# Reading a Minibinder Interface on a DUF2442 Domain

The target is a DUF2442 domain-containing protein from Actinomycetota, and the chain shown may be only one domain of it. DUF stands for "domain of unknown function". Nothing here was tested at the bench: the structures are computed, and so is every effect on binding.

Target sequence: MTDLHPIVDVVAVRVLSRYIIEVTFADDEVKVIDLEPVLWGEAFAPLVADYELFKAVRVDPDAGTIVWPNGADISPRMLHEKGRPAVPHRHHSTT

The binder is a minibinder of 65 residues, built mostly from helices with one short strand.

Starting binder sequence: SERRERERERRRQRIRRRLREALENNGLIDGMFNYKEYARIIDVLVDLSDEEVERIIRRIVRALQ

The two are predicted to dock like this:
Amino acid sequence: MTDLHPIVDVVAVRVLSRYIIEVTFADDEVKVIDLEPVLWGEAFAPLVADYELFKAVRVDPDAGTIVWPNGADISPRMLHEKGRPAVPHRHHSTT
Amino acid sequence: SERRERERERRRQRIRRRLREALENNGLIDGMFNYKEYARIIDVLVDLSDEEVERIIRRIVRALQ
């Protein structure tokens, strides 16, 4: 249940590869999630079939989370619980 | 005007958030939300008062439990 773990909004998203996204939360936590295990069923099947649609994910600040153009969204709670801490190599872009 | 339409769109997204939260908090979805299943009712809700929106969302949750 979500009543024991307050959820913060998602404020940024980046597609890393097919099914894999990086999200940033309002508390500056960054997580990487492999969405393949959860992109099934009628609501999310189009995201598997159409990678251009998958890549079009964006944050809607009023929804407080990521949204796809077909109207699918995933709650911040789920993204936070399923995500893994991001590898910080992006901070050190020295090239 | 463009300002009014943008404000209406922002309100639509806040209402979808409220509905998603209500469904998730009541165990009716597992965090995976399809806005299109609710788009027609959300279009109605966007023109109602906040009090009416909350009342209708509660009714939707009850109907699905």

## The target's site

The site centers on two strands of the target. One carries Asp60, Gly64, Thr65 and Val67, and the other runs from Gly71 to Ile74. Around them lie Asp9, Asp62 and Ala63 in loops, and Arg77 and Met78 in a helix. Two features stand out: a scatter of acidic residues (Asp9, Asp60, Asp62, Asp73) and a greasy patch formed by Val38, Phe44, Ile74 and Met78.

The starting binder meets these features with two elements. Its helix 1 lays a row of arginines over the acidic residues, with Glu24 near the helix's end facing the target's Arg77. Its strand 1 runs beside the target's second strand, where Gly31, Phe33 and Tyr35 make backbone-to-backbone hydrogen bonds with Ser75, Asp73 and Gly71. Between them, the binder's Met32 reaches into the greasy patch. Each candidate below is compared with the parent, meaning the best design so far.

## Strand 1 beside the target's Asp73

The first candidate has asparagine in place of Phe33, and it is likely a far looser binder than the parent, according to the model. In the parent, Phe33 sits in strand 1, pairs through its backbone with the target's Asp73 and lies against that residue. With asparagine, the model finds no placement it trusts, so no new contacts can be read. Asparagine is smaller and polar, and it probably cannot replace the phenylalanine's nonpolar bulk. The parent is unchanged.

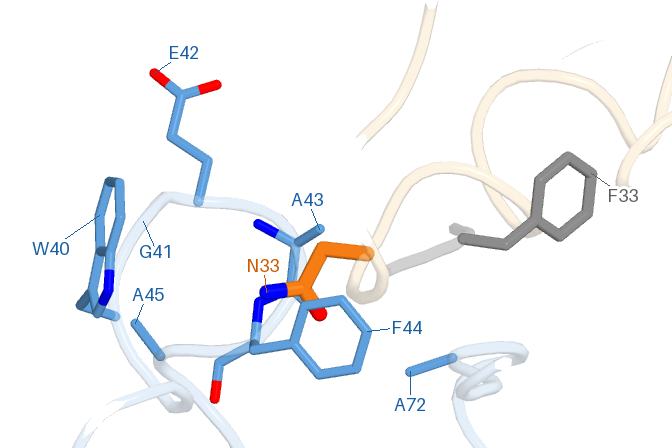
Asparagine in place of Phe33 laid onto the parent's pose, with the old side chain in gray, the new one in orange and target residues including Ala43, Phe44 and Ala72 in blue. Here and below, any dashes link polar atoms that lie close in one sampled model; some don't hold up in repeat predictions, and the text doesn't count them.

The next candidate makes two substitutions. With glutamate in place of Arg10 and leucine in place of Asn34, the binder is predicted to hold the target far less firmly. Arg10, on helix 1, rests against the target's Asp62, while Asn34, in strand 1, touches Ala43. Neither contact can be followed, because the new complex has no reliable predicted pose. Glutamate would bring a negative charge toward an acidic residue, which may hurt, but the two substitutions cannot be separated. The parent stays.

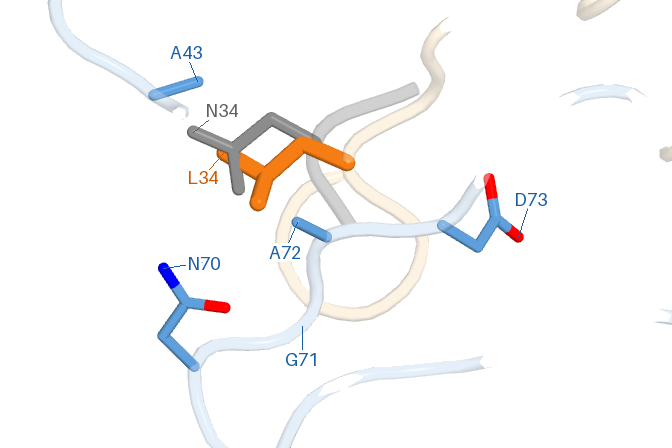
Leucine in place of Asn34, near the target's Ala43, Asn70, Gly71, Ala72 and Asp73.

Position 33 comes up again, this time with tyrosine in place of Phe33. The predicted grip of this variant on the target is far looser than before. Tyrosine keeps the aromatic ring and adds a polar hydroxyl, yet the model is no longer sure where the binder sits, and the parent's contacts with Asp73 cannot be confirmed. Since the ring is retained, the added polar group is the likelier problem. The design is not carried forward.

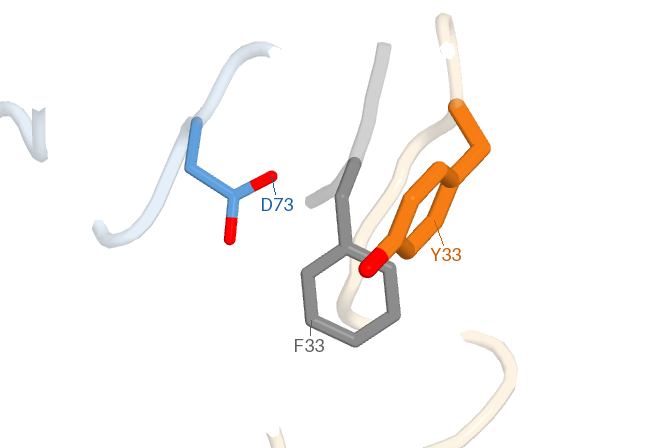
Tyrosine in place of Phe33, beside the target's Asp73.

## Position 17 and the target's Asp9

Here a helix 1 substitution is combined with one in the strand. Once glycine stands in place of Arg17 and leucine in place of Phe33, the binder is expected to grip the target far more loosely than the parent does. Arg17 forms a salt bridge with the target's Asp9 and lies over Ala63. Glycine has no side chain to do either, which may be part of the loss. Leucine arrives at the same time, however, and without a dependable pose the blame cannot be divided. The parent remains as it was.

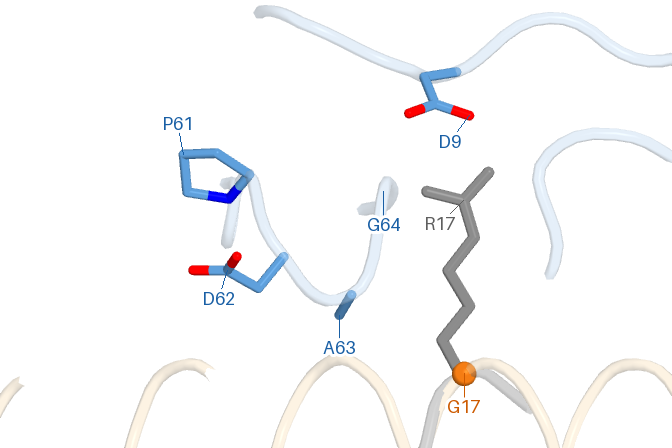
Glycine in place of Arg17 laid onto the parent's pose, near the target's Asp9, Pro61, Asp62, Ala63 and Gly64.

The following candidate changes position 17 alone, with lysine in place of Arg17. It is likely a tighter binder than the parent, in the model's estimate, and it becomes the new parent. Lysine is also positively charged, and it keeps both the salt bridge with the target's Asp9 and the contact with Ala63. Nearby, the binder's Arg20 now also touches Thr65. That extra contact may contribute to the gain, though it is a small clue.

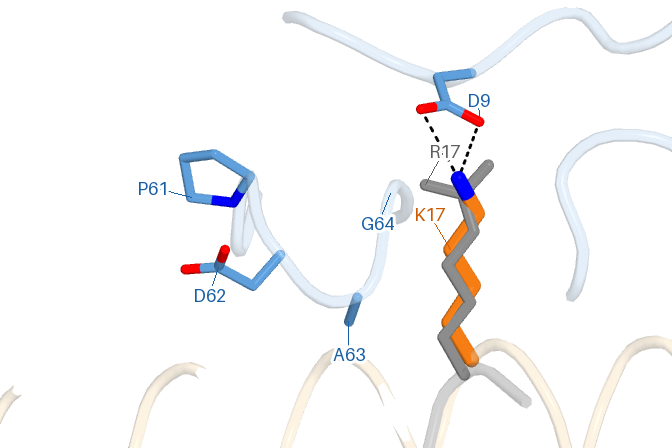
Lysine in place of Arg17, near the target's Asp9, Pro61, Asp62, Ala63 and Gly64.

Next, arginine goes back in place of Lys17, together with valine in place of Asp30. With this pair, the binder is predicted to hold the target about as firmly as the parent. Arg17 makes the same two contacts as Lys17, and residue 30, in the loop before strand 1, only grazes the target's Met78 in either form. Arg20 loses its touch on Thr65, and Met32 loses Ile74. Keeping the positive charge at 17 may explain why little changes, but valine could be masking a small cost. The parent, with Lys17, is kept.

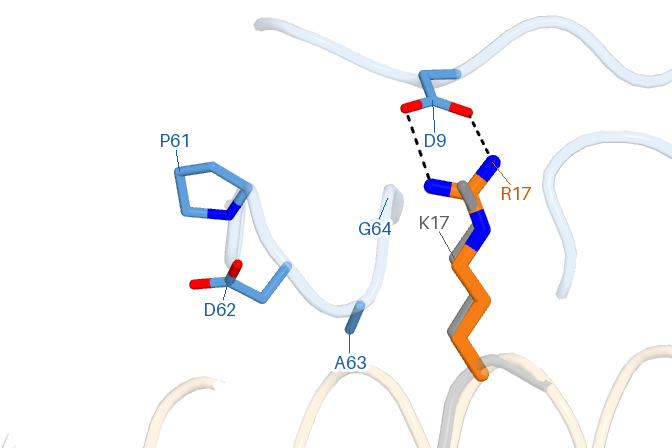
Arginine in place of Lys17, near the target's Asp9, Pro61, Asp62, Ala63 and Gly64.

## The start of helix 2 and the loop at Gly31

This candidate has arginine in place of Glu2 and glutamine in place of Lys36. Its modelled grip on the target is tighter than before, and both substitutions are carried forward. Residue 2, at the far end of helix 1, makes no lasting contact with the target before or after. Lys36, at the start of helix 2, merely brushes the target's Asn70, whereas the side chain of Gln36 hydrogen-bonds to that residue's backbone. Meanwhile Glu24 loses its salt bridge with Arg77. The new hydrogen bond is a plausible source of the gain, but the change at position 2 came with it.

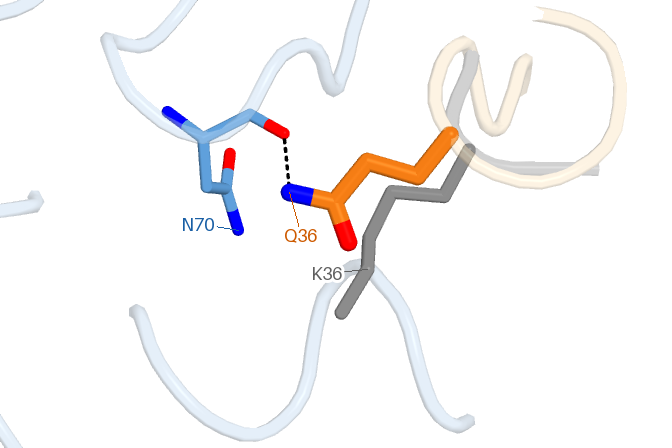
Glutamine in place of Lys36, beside the target's Asn70.

Two more positions now change together. Once aspartate replaces Glu24 and glutamate replaces Gly31, the binder is expected to grip the target far more loosely than the parent does. Glu24 hydrogen-bonds to the target's Ser75 and lies against Arg77, while Gly31 pairs with Ser75 through its backbone. The model cannot settle the new complex into a clear position. Aspartate keeps the charge on a shorter side chain, and glutamate adds bulk and charge where there was none. Either could be at fault, and the pair does not say which. The parent stands.

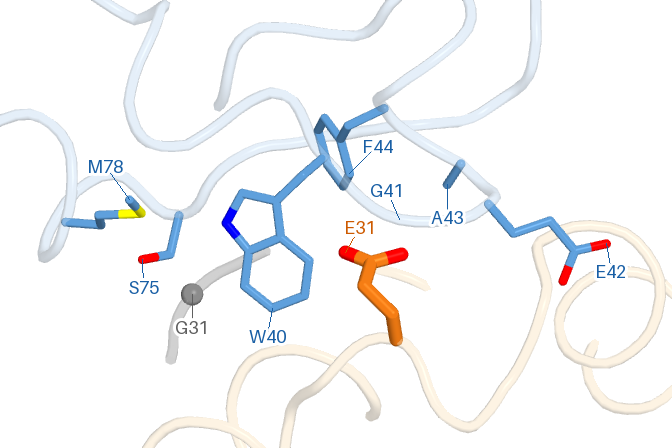
Glutamate in place of Gly31 laid onto the parent's pose, near target residues including Ala43, Phe44, Ser75 and Met78.

## Strand 1 again, and the outer helix

Tyrosine in place of Phe33 returns, now in a parent that carries Arg2, Lys17 and Gln36. This candidate is again likely a far looser binder than the parent, by prediction. Phe33 still pairs with the target's Asp73 and lies against it, and with tyrosine the model once more gives no trustworthy placement. The repeat supports the earlier inference that a polar hydroxyl is poorly tolerated here, and that the other substitutions do not rescue it. The parent does not change.

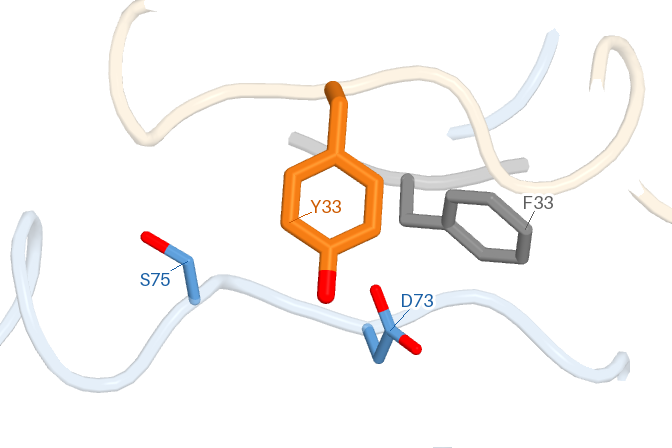
Tyrosine in place of Phe33 in the later parent, near the target's Asp73 and Ser75.

Attention moves to helix 3, away from the target. With glutamate in place of Arg59, the binder is predicted to hold the target more firmly, and this design becomes the parent. Residue 59 has no steady contact with the target in either form. Elsewhere, Glu24 regains its salt bridge with the target's Arg77, and the backbone of Tyr35 pairs with Gly71. These contacts accompany the gain, but they do not show how a residue so far from the site would bring it about.

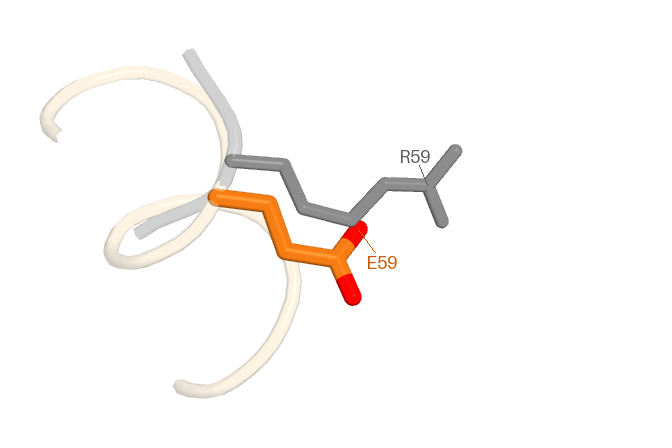
Glutamate in place of Arg59, with no target residue close enough to be drawn.

Strand 1 is changed once more, with methionine in place of Phe33. The variant's predicted grip on the target is neither clearly tighter nor looser than before. Met33 keeps the backbone pairing with Asp73 but no longer lies against that residue. Arg16 now touches Asp73, while Met32 loses Ile74 and Asn34 loses Ala43. Methionine is nonpolar, like phenylalanine, which probably helps it fit where asparagine and tyrosine do not. With no clear gain, the parent keeps Phe33.

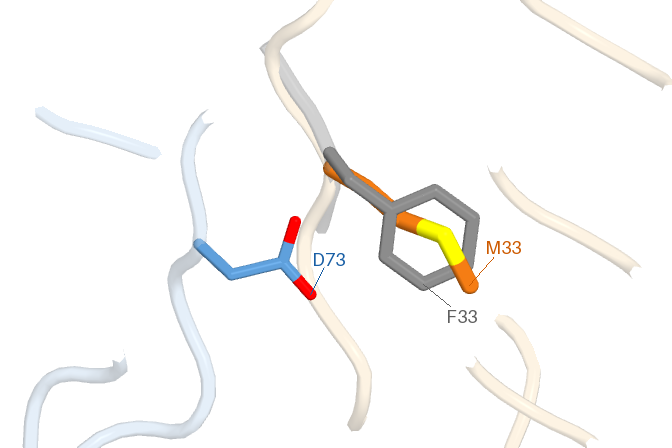
Methionine in place of Phe33, beside the target's Asp73.

## Arg16, Tyr35 and Gly31

The next candidate joins a helix 1 substitution to one at the end of the strand. Once glutamine is in place of Arg16 and serine in place of Tyr35, the binder is expected to grip the target far more loosely than the parent does. Arg16 is a busy residue: it forms a salt bridge with the target's Asp73, its side chain hydrogen-bonds to the backbone of Gly71, and it lies over Val67. Tyr35 pairs with Gly71 and rests on it. No firm pose emerges for the variant. Glutamine lacks the charge for a salt bridge, a likely handicap, but the effect of serine is mixed in. The parent is retained.

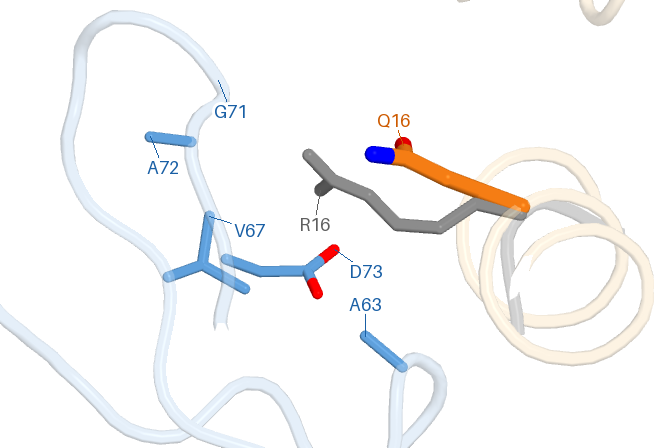
Glutamine in place of Arg16 laid onto the parent's pose, near the target's Ala63, Val67, Gly71, Ala72 and Asp73.

Now Gly31 is changed by itself, with lysine in its place. This candidate is likely a far looser binder than the parent, in the model's view. Gly31 offers the target only its backbone, paired with Ser75, and with lysine the predicted pose becomes unreliable. Glutamate at this position was also part of a losing pair, so two side chains of opposite charge now share the same result. The likelier problem is having a large side chain there at all. The parent keeps its glycine.

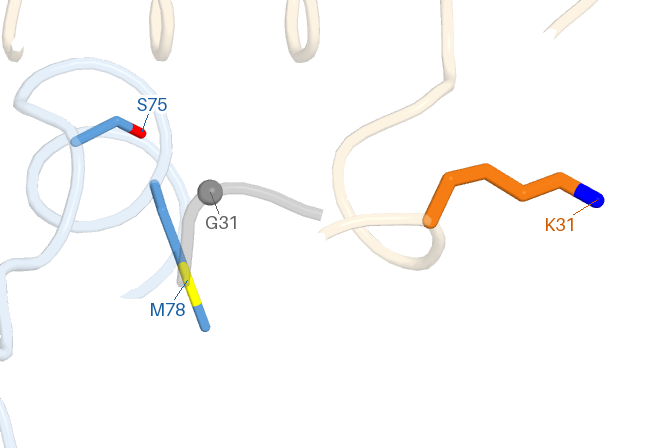
Lysine in place of Gly31 laid onto the parent's pose, near the target's Ser75 and Met78.

## Arg20 and Glu24 near the end of helix 1

Two of the helix 1 arginines change at once, with histidine in place of Arg10 and isoleucine in place of Arg20. With these, the binder is predicted to hold the target far less firmly. Arg10 lies against the target's Asp62. Arg20 does more, with a salt bridge to Asp73, a side-chain hydrogen bond to the backbone of Ala63, and contacts with Thr65 and Ser75. The variant's pose is too uncertain to read. Isoleucine cannot form the salt bridge, a probable cost, though histidine may add its own. The parent is not replaced.

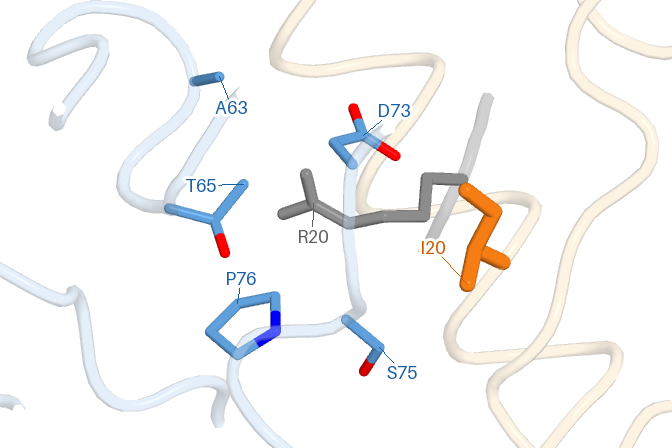
Isoleucine in place of Arg20, near the target's Ala63, Thr65, Asp73, Ser75 and Pro76.

The following candidate isolates position 20, with alanine in place of Arg20. Its modelled grip on the target is far looser than before. Ala20 makes no lasting contact with the target, so every interaction of the arginine is gone, and Glu24 also loses its salt bridge with Arg77. Alanine is small and uncharged, and the loss of the arginine's charge and reach is the natural explanation. Here no second substitution clouds the reading. The parent holds.

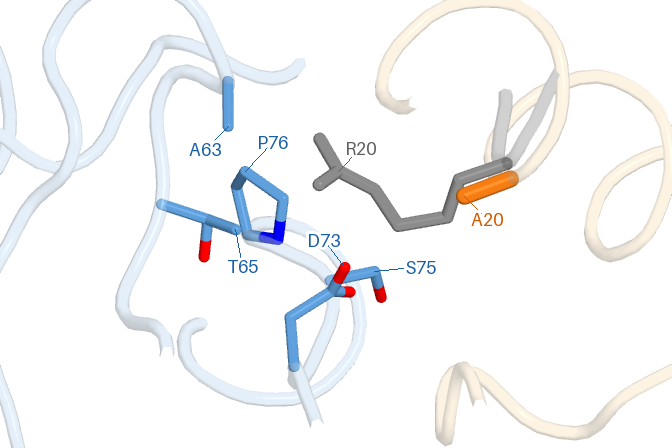
Alanine in place of Arg20, near the target's Ala63, Thr65, Asp73, Ser75 and Pro76.

Position 24 is tested alone in the same way, with glycine in place of Glu24. Once this is done, the binder is expected to grip the target far more loosely than the parent does. Glu24 hydrogen-bonds to the target's Ser75 and forms a salt bridge with Arg77, and glycine has no side chain for either role. The model offers no pose worth trusting, which agrees with a real need for the glutamate but does not prove it. The parent stays in place.

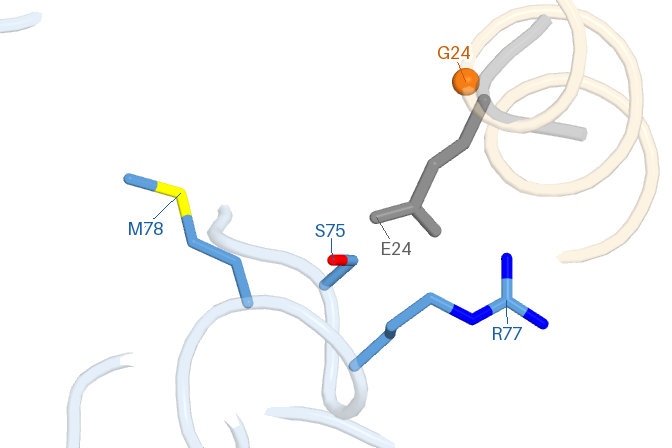
Glycine in place of Glu24 laid onto the parent's pose, near the target's Ser75, Arg77 and Met78.

## The outer helices, and Glu24 once more

This candidate has proline in place of Arg40, on helix 2, and glutamine in place of Glu54, on helix 3. It is likely a tighter binder than the parent, by prediction, and it becomes the parent. Neither residue has a steady contact with the target before or after. The one change noted at the interface is that the binder's Glu21 now lies close to the target's Asp9, and two like charges should not help. The contacts therefore leave the gain unexplained, and the two substitutions cannot be told apart.

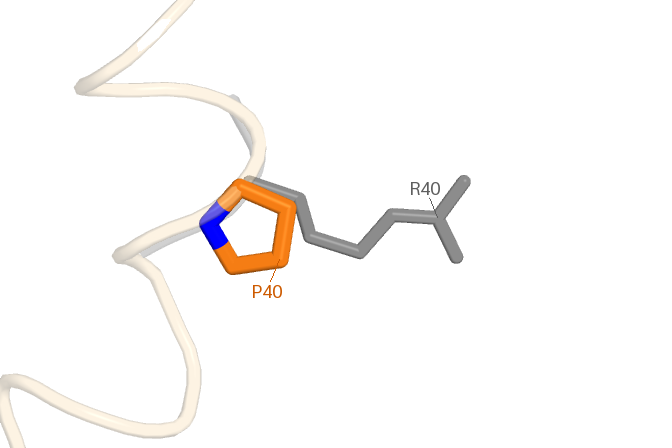
Proline in place of Arg40, with no target residue close enough to be drawn.

Glu24 is then reversed in charge, with arginine in its place. With this substitution, the binder is predicted to hold the target far less firmly. In the parent, Glu24 hydrogen-bonds to the target's Ser75 and lies against Arg77. Arginine would set a positive charge near another positive charge, a likely source of repulsion, and the model again fails to place the complex with confidence. The parent is kept.

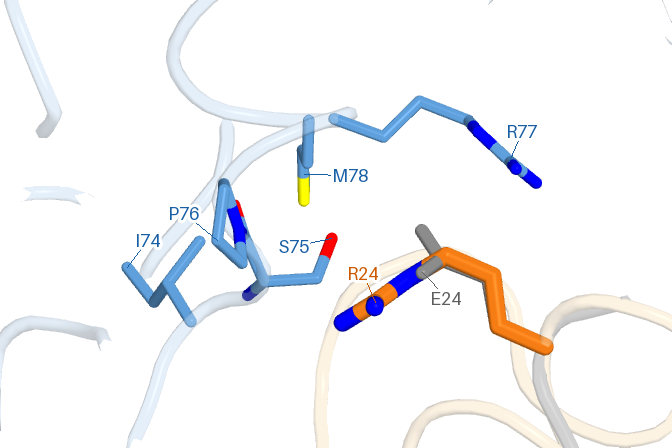
Arginine in place of Glu24 laid onto the parent's pose, near the target's Ile74, Ser75, Pro76, Arg77 and Met78.

## The final design

The best design overall is the one with Pro40 and Gln54, which also carries Arg2, Lys17, Gln36 and Glu59. It is predicted to bind far more tightly than the starting binder, and the model is confident in its interface.

Final binder sequence: SRRRERERERRRQRIRKRLREALENNGLIDGMFNYQEYAPIIDVLVDLSDEEVQRIIREIVRALQ

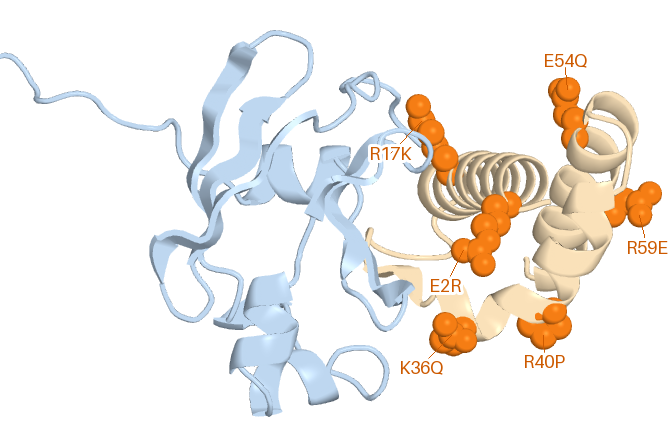
The whole final complex, with the target in pale blue, the binder in pale orange, and the side chains that differ from the start shown as orange spheres.

## What this target wants from a binder

The predictions favor a positively charged helix over the target's acidic residues. Arg20 is the best supported: replacing it with alanine alone is costly. At position 17 a positive charge suits Asp9. Lysine is favored over arginine when changed alone, but the return to arginine, made alongside valine at 30, showed no clear loss. Arg10 and Arg16 have fitting contacts with Asp62 and Asp73, but they were changed only in company, so their own weight is uncertain.

Near the end of that helix, position 24 calls for glutamate, facing Ser75 and Arg77. Glycine and arginine each fail there alone, and aspartate was tried only beside another change.

Along the strand, position 33 favors a nonpolar side chain. Phenylalanine and methionine serve about equally well, while asparagine and tyrosine are best avoided. Leucine remains unresolved because it was paired with the loss of Arg17. Position 31 favors glycine, and large charged side chains look unwelcome. Met32 fills the greasy patch among Val38, Phe44, Ile74 and Met78, but no candidate replaces it, so its importance is inferred from contacts alone.

Finally, residues that never touch the target can still matter. Glutamate at 59 is predicted to help by itself, and the pair at 40 and 54 helps jointly, for reasons the contacts do not reveal. The gain from Arg2 and Gln36 is also shared, and the hydrogen bond from Gln36 to Asn70 is not among the contacts of the final design, so it is a weak basis for a rule.